Interviewer: Which surface of the target does the binder cover?

Designer: A mostly helical patch on an acyl carrier protein from Bacillota, where hydrophobic side chains lie among acidic and polar ones. All structures and outcomes here are computed with a model, not measured.

Interviewer: The target sequence is MNDYKKKIIEILNTIFDEYEGEITEDLVKEDIDQWDSLASAQIIMAIENEFNKHLSDEEVASINSVANILKLVIGDDIYGVL

The starting minibinder, 77 residues long, is MSPEERAAYIIRSLEEAGERGLPEELVRFLINLMRSRLAEVAENVKDPEEARAKAEGILAYFEDILEQAEKRIARAQ

Predicted complex (target, then binder):
């Protein structure tokens, strides 16, 4: 569970390489200048490759916040349970 | 332009962007994603009006991606 979050944060840091802050769950698309439609497509590509997933149209449309990306990969279950 | 003509233009333009610096893996991914999304609409949406609207939305989404790709390439040059 936590390993998936670490991988997702690494993906986002790679794509948003000019973002000066820490990538956190609270960030939305509008908080990051680099987060345009091409960046969203890069995120989708990275998720599908890293986790061997196919994202539905609805899932693709939800690529608008870090929290939503985490939910796609980890699920809506108890997030961060240790 | 027809949806078929719009799709062909997007594919050609993405391939040309790949020749100008857009990563080849990303280009292949974008083309395959667009084709897959359009095929899903053609296979699963029975109402012709709804199918057309969904296809047009998919094409507009990829036209915007192409615009951002062109801007990225222009900035790198």
């Amino acid at each position: 569970m936590n390993d998936y979050k670490k991988k997702i944060i690494e993906i986002l840091n790679t794509i948003f390489d000019e973002y000066e802050g820490e990538i956190t769950e609270d960030l939305v698309k509008e908080d990051i200048d680099q987060w345009d439609s091409l960046a969203s497509a890069q995120i989708i590509m990275a998720i599908e490759n890293e986790f061997n997933k196919h994202l539905s149209d609805e899932e693709v449309a939800s690529i608008n916040s870090v929290a939503n990306i985490l939910k796609l990969v980890i699920g809506d279950d108890i997030y961060g349970v240790l | 332009m027809s949806p078929e003509e719009r799709a062909a233009y997007i594919i050609r333009s993405l391939e040309e962007a790949g020749e100008r610096g857009l990563p080849e893996e990303l280009v292949r991914f974008l083309i395959n994603l667009m084709r897959s999304r359009l095929a899903e609409v053609a296979e699963n949406v029975k109402d012709p009006e709804e199918a057309r609207a969904k296809a047009e939305g998919i094409l507009a989404y990829f036209e915007d991606i192409l615009e951002q790709a062109e801007k990225r390439i222009a900035r790198a040059q």

The first mutant combines L26G and D64G. How does it fare?

Designer: It is a large predicted loss against the starting design, our initial template. The binder's Leu26 rests against target Gln42 and Met45, and its Asp64 hydrogen-bonds to target Ser37. Glycine removes both side chains and may loosen both helices, and the model finds no reliable binding arrangement.

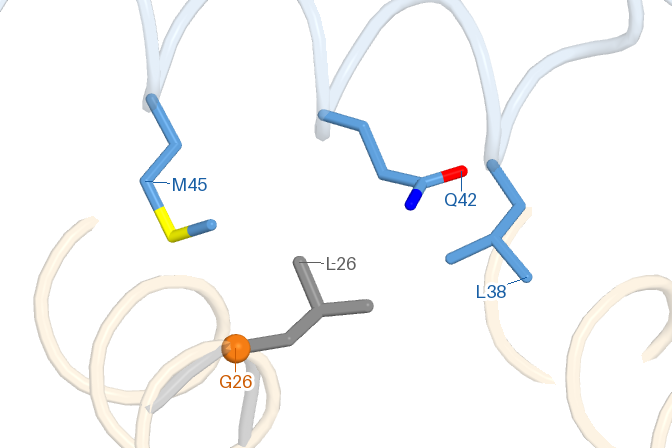
L26G near target Leu38, Gln42 and Met45, with the old side chain gray, the new residue orange and the target blue. In every panel, a dashed line is a polar contact in that particular model; some don't hold up in repeat predictions, and the text doesn't count them.

Interviewer: What about L30I with Q68D?

Designer: That pair is predicted to be helpful and becomes the template. In helix 2, Ile30 settles against target Ala41, which leucine only grazed. In helix 3, Asp68 hydrogen-bonds to both the side chain and backbone of target Ser37, while Asp64 loses its bond there. Asp68 sits near the like charge of target Asp36, but binder Arg72 now forms a salt bridge with that residue, perhaps offsetting the repulsion. Either substitution could be responsible.

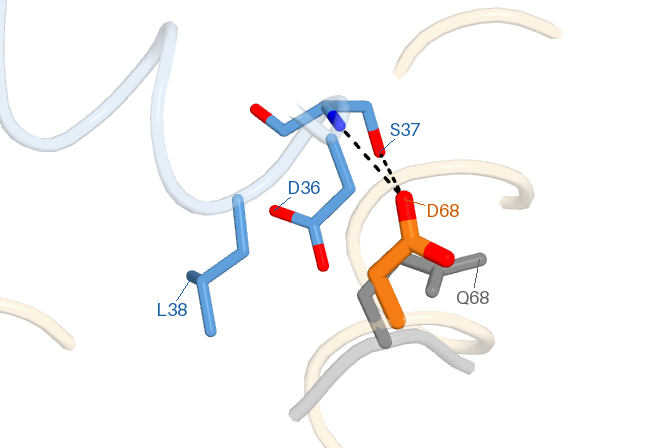
Q68D beside target Asp36, Ser37 and Leu38.

Interviewer: And E19R?

Designer: The charge reversal is predicted to be harmless, with no real gain, so the template stays. Neither side chain at this helix 1 position makes lasting contact with the target.

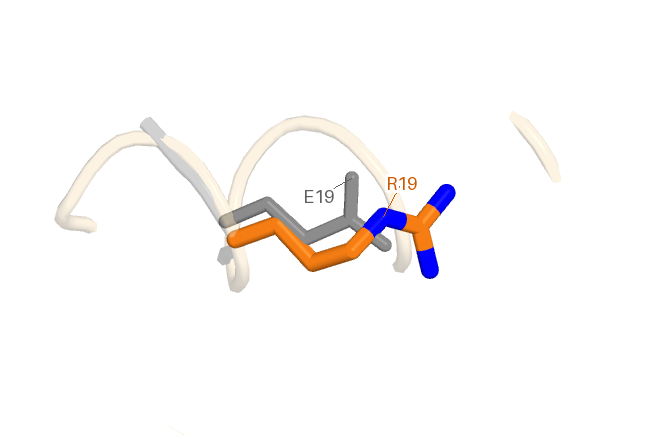
E19R, with no target residue close enough to draw.

Interviewer: What happens with L26S and D68R?

Designer: A large predicted loss. Small, polar Ser26 gives up leucine's contact with target Leu38 and only brushes Gln42 and Met45. Arg68 touches target Asp36 but forms no salt bridge, and aspartate's bonds to Ser37 disappear.

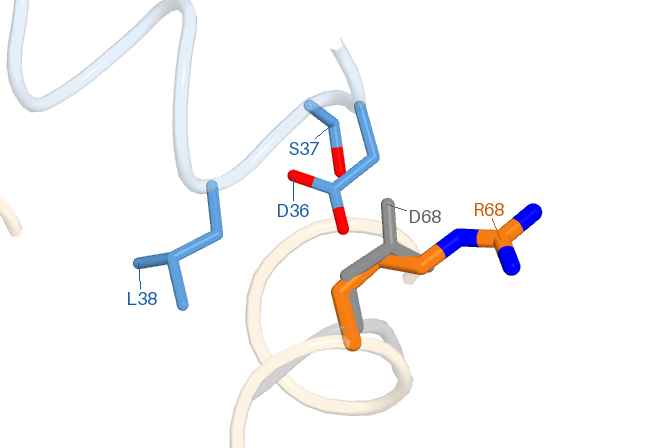
D68R beside target Asp36, Ser37 and Leu38.

Interviewer: How about R37M with R52E?

Designer: This is a predicted gain, and both carry forward. Binder Met37 still lies against target Asp57, though without arginine's salt bridge, and position 52 stays off the interface. The contacts don't explain the improvement, but that salt bridge appears dispensable.

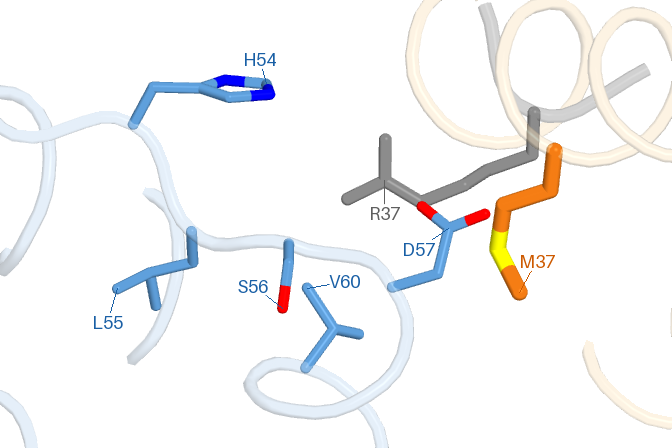
R37M near target Ser56, Asp57 and Val60.

Interviewer: Suppose F29V is paired with D68Y.

Designer: The pair is predicted to be very harmful, leaving the binder's placement uncertain. In the template, Phe29 spreads its ring across target Ile44, Met45 and Glu48. Valine is probably too short to cover them, and tyrosine is unlikely to reproduce Asp68's bonds to target Ser37.

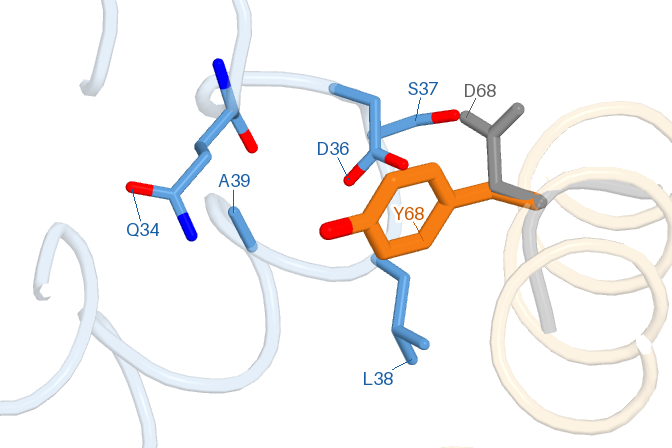
D68Y near target Asp36, Ser37 and Leu38.

Interviewer: And F29I alone?

Designer: It brings a large predicted loss, again with no dependable arrangement. Isoleucine is hydrophobic too, so greasiness alone seems insufficient. The surface around target Ile44 and Met45 probably needs the ring's reach and flat face.

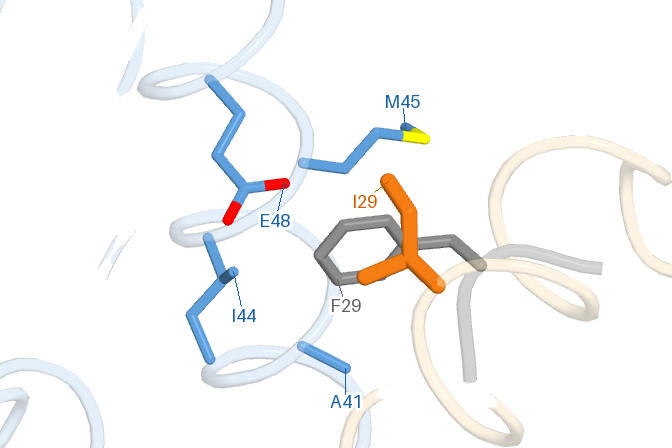
F29I facing target Ala41, Ile44, Met45 and Glu48.

Interviewer: What do Y61M and R72P do?

Designer: Together they are predicted to be harmful. Met61 loses tyrosine's light contact with target Ile44 and Val60. Pro72 gives up arginine's salt bridge to target Asp36, contact with Leu38 and hydrogen bond to Gln42, and proline may distort helix 3. Binder Glu25 also loses its bond to target Asn49, and new contacts further along helix 2 don't compensate.

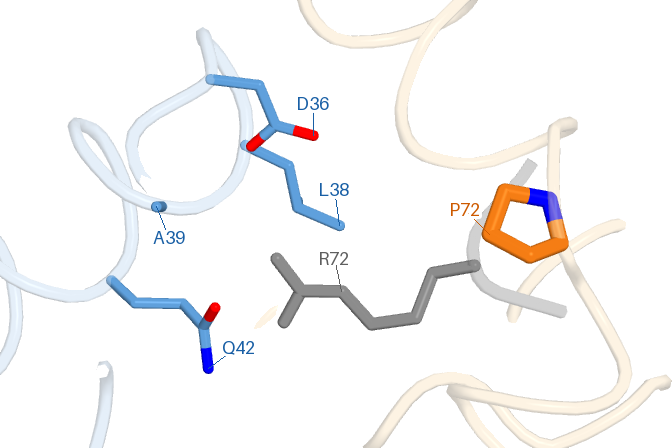
R72P near target Asp36, Leu38 and Gln42.

Interviewer: How does D68Y fare by itself?

Designer: The predicted loss is large. Tyrosine still touches target Asp36, but the bonds from position 68 to Ser37 vanish, as does binder Arg72's salt bridge. Binder Asp64 regains its bond to Ser37, apparently a poor replacement. A short hydrogen-bond acceptor seems to suit this spot.

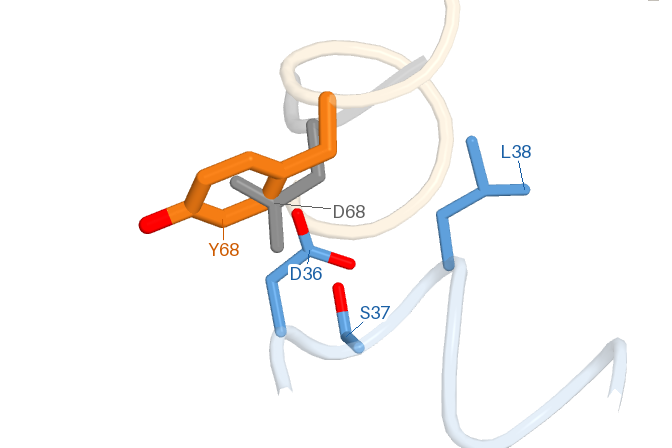
D68Y beside target Asp36, Ser37 and Leu38.

Interviewer: What about E40I with A69F?

Designer: That mutant is predicted to be harmful. Ile40 removes a negative charge near target Asp57 but hardly reaches it. Phe69 contacts target Leu38, as alanine already does, while binder Asp68 loses a bond to Ser37. The ring may crowd its neighbors.

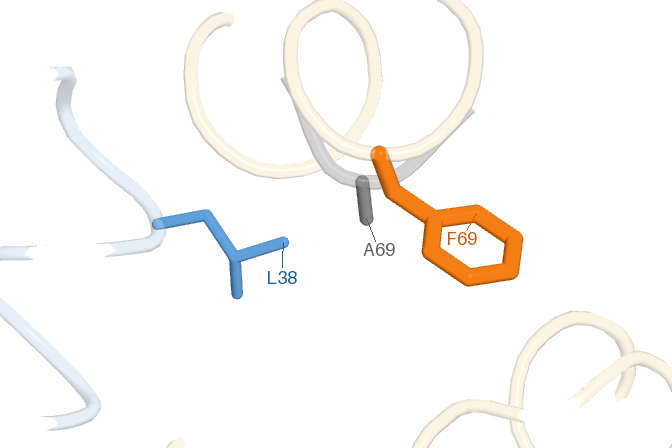
A69F against target Leu38.

Interviewer: And E40Y with D68R?

Designer: Another predicted loss. Tyr40 only skims target Asp57. Arg68 leans on target Asp36 and Leu38 without bonding to Ser37. Binder Ile65 and Ala69 lose touch with Leu38 and Arg72 loses its salt bridge, which may outweigh any relief of charge repulsion.

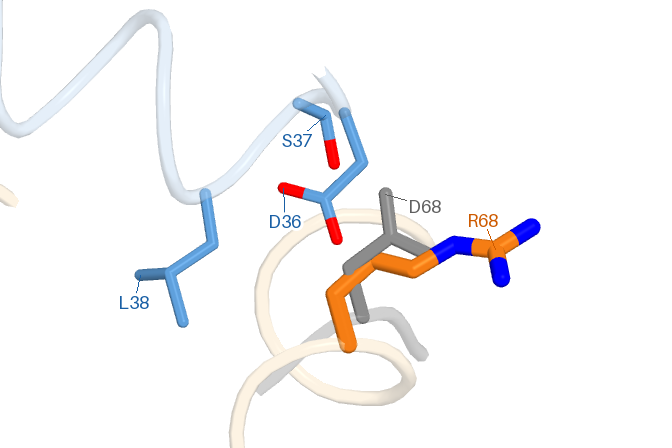
D68R near target Asp36, Ser37 and Leu38.

Interviewer: What does A69W do?

Designer: It is predicted to be harmful. Like alanine, tryptophan contacts target Leu38, so the contacts offer no clear cause. Given the mutant carrying Phe69, I suspect there is little room for a ring.

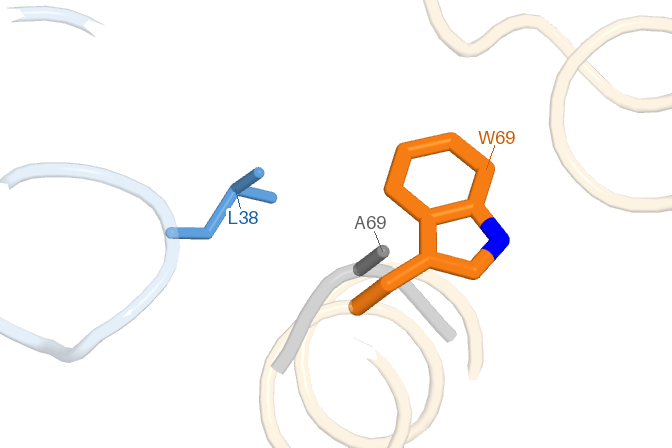
A69W against target Leu38.

Interviewer: And L33M?

Designer: A predicted gain, making this the new template. Binder Leu33 lies against target Val60, whereas methionine lightly touches Ile44 and binder Met37 takes over Val60. The flexible, unbranched side chain may let the two methionines fit this hydrophobic area better.

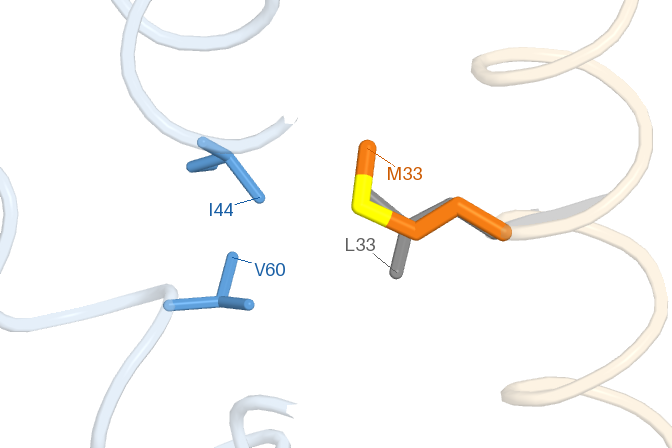
L33M near target Ile44 and Val60.

Interviewer: How do E25R and F29Q fare?

Designer: They are predicted to be very harmful. Arg25 loses glutamate's contact with target Met45 and hydrogen bond to Asn49. Polar Gln29 keeps only Met45 of the ring's partners. Binder Leu26, Ile30 and Met37 lose contacts too, suggesting that helix 2 shifts.

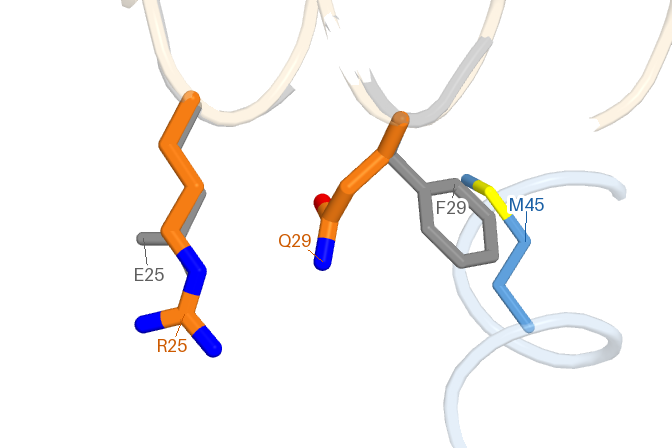
F29Q and E25R near target Met45, with the old binder laid onto the new pose.

Interviewer: What about L22Y?

Designer: It gives a large predicted loss. Tyrosine in this binder loop makes fuller contact with target Leu38 than leucine does, so the contacts don't account for the result. More contact is not automatically better.

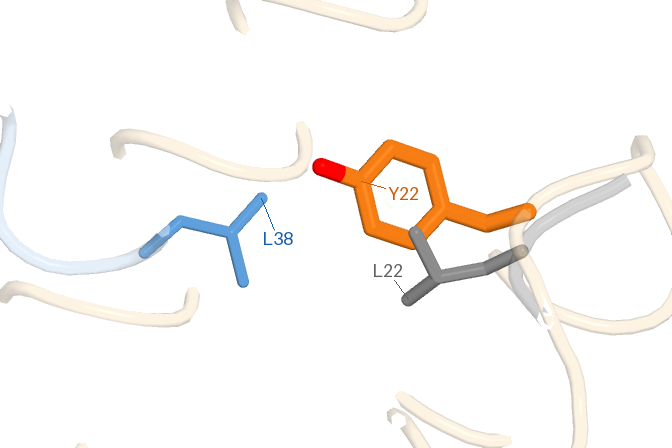
L22Y beside target Leu38.

Interviewer: And A60S with D68R?

Designer: The combination is predicted to be harmful. Binder position 60 has no stable target contact either way. Arg68 again lacks the bonds to target Ser37, Arg72's salt bridge goes, and Met37 leaves target Val60. Position 68 is the likelier cause, though it isn't isolated here.

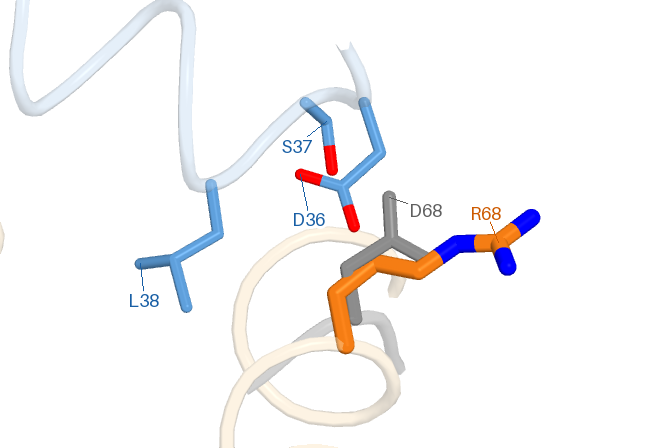
D68R next to target Asp36, Ser37 and Leu38.

Interviewer: What happens with I65S and D68A?

Designer: The model gives a large predicted loss. Ser65 adds a hydrogen bond to target Ser37 but surrenders isoleucine's close fit against Ser37 and Leu38. Ala68 has no side-chain group to accept a bond. The new bond seems unable to replace what is removed.

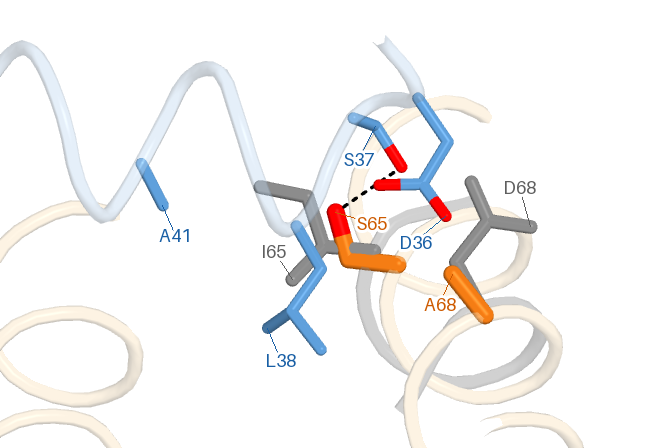
D68A and I65S near target Asp36, Ser37, Leu38 and Ala41.

Interviewer: And L26S with F29V?

Designer: This is predicted to be very harmful, with no trustworthy placement of the binder. Both substitutions shrink side chains that cover target Met45, probably stripping away much of the hydrophobic interface.

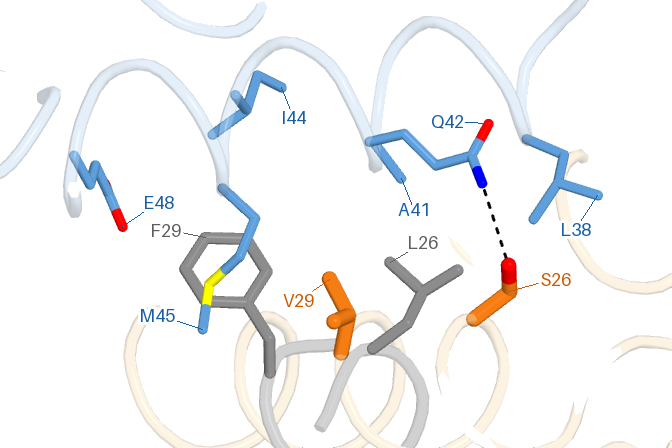
F29V and L26S facing target Gln42, Ile44, Met45 and Glu48.

Interviewer: Which design comes out best overall?

Designer: The template carrying L30I, L33M, R37M, R52E and Q68D, a large predicted gain over the start, with a confidently modelled interface.

Its sequence is MSPEERAAYIIRSLEEAGERGLPEELVRFIINMMRSMLAEVAENVKDPEEAEAKAEGILAYFEDILEDAEKRIARAQ

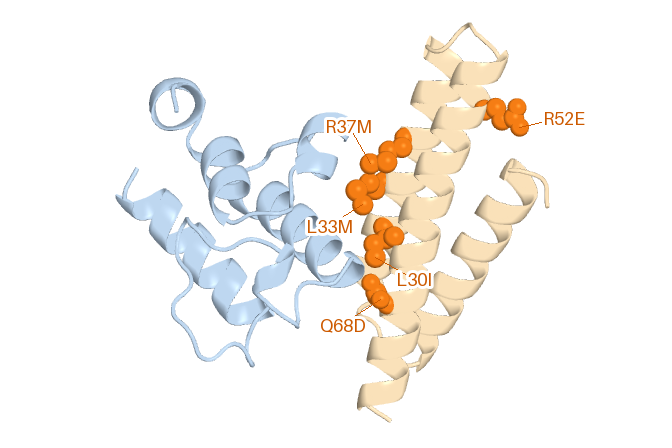
The whole final complex, with the target pale blue, the binder pale orange and the changed side chains as orange spheres.

Interviewer: So what does this target want from a binder?

Designer: On helix 2, the predictions favor an aromatic ring at 29 over target Ile44 and Met45, flanked by hydrophobic Leu26 and Ile30, with Glu25 bonding to target Asn49 and methionines at 33 and 37. On helix 3, they favor aspartate at 68 for target Ser37, hydrophobic Ile65 and small Ala69 against Leu38, and Arg72 reaching Asp36 and Gln42. Support is most direct at 29, 33, 68 and 69, where substitutions appear alone.

They disfavor shrinking the hydrophobic side chains over target Met45, putting rings at binder positions 22 or 69, and trading away Asp68's hydrogen bonds, even for a positive charge that looks like a natural match for this acidic target.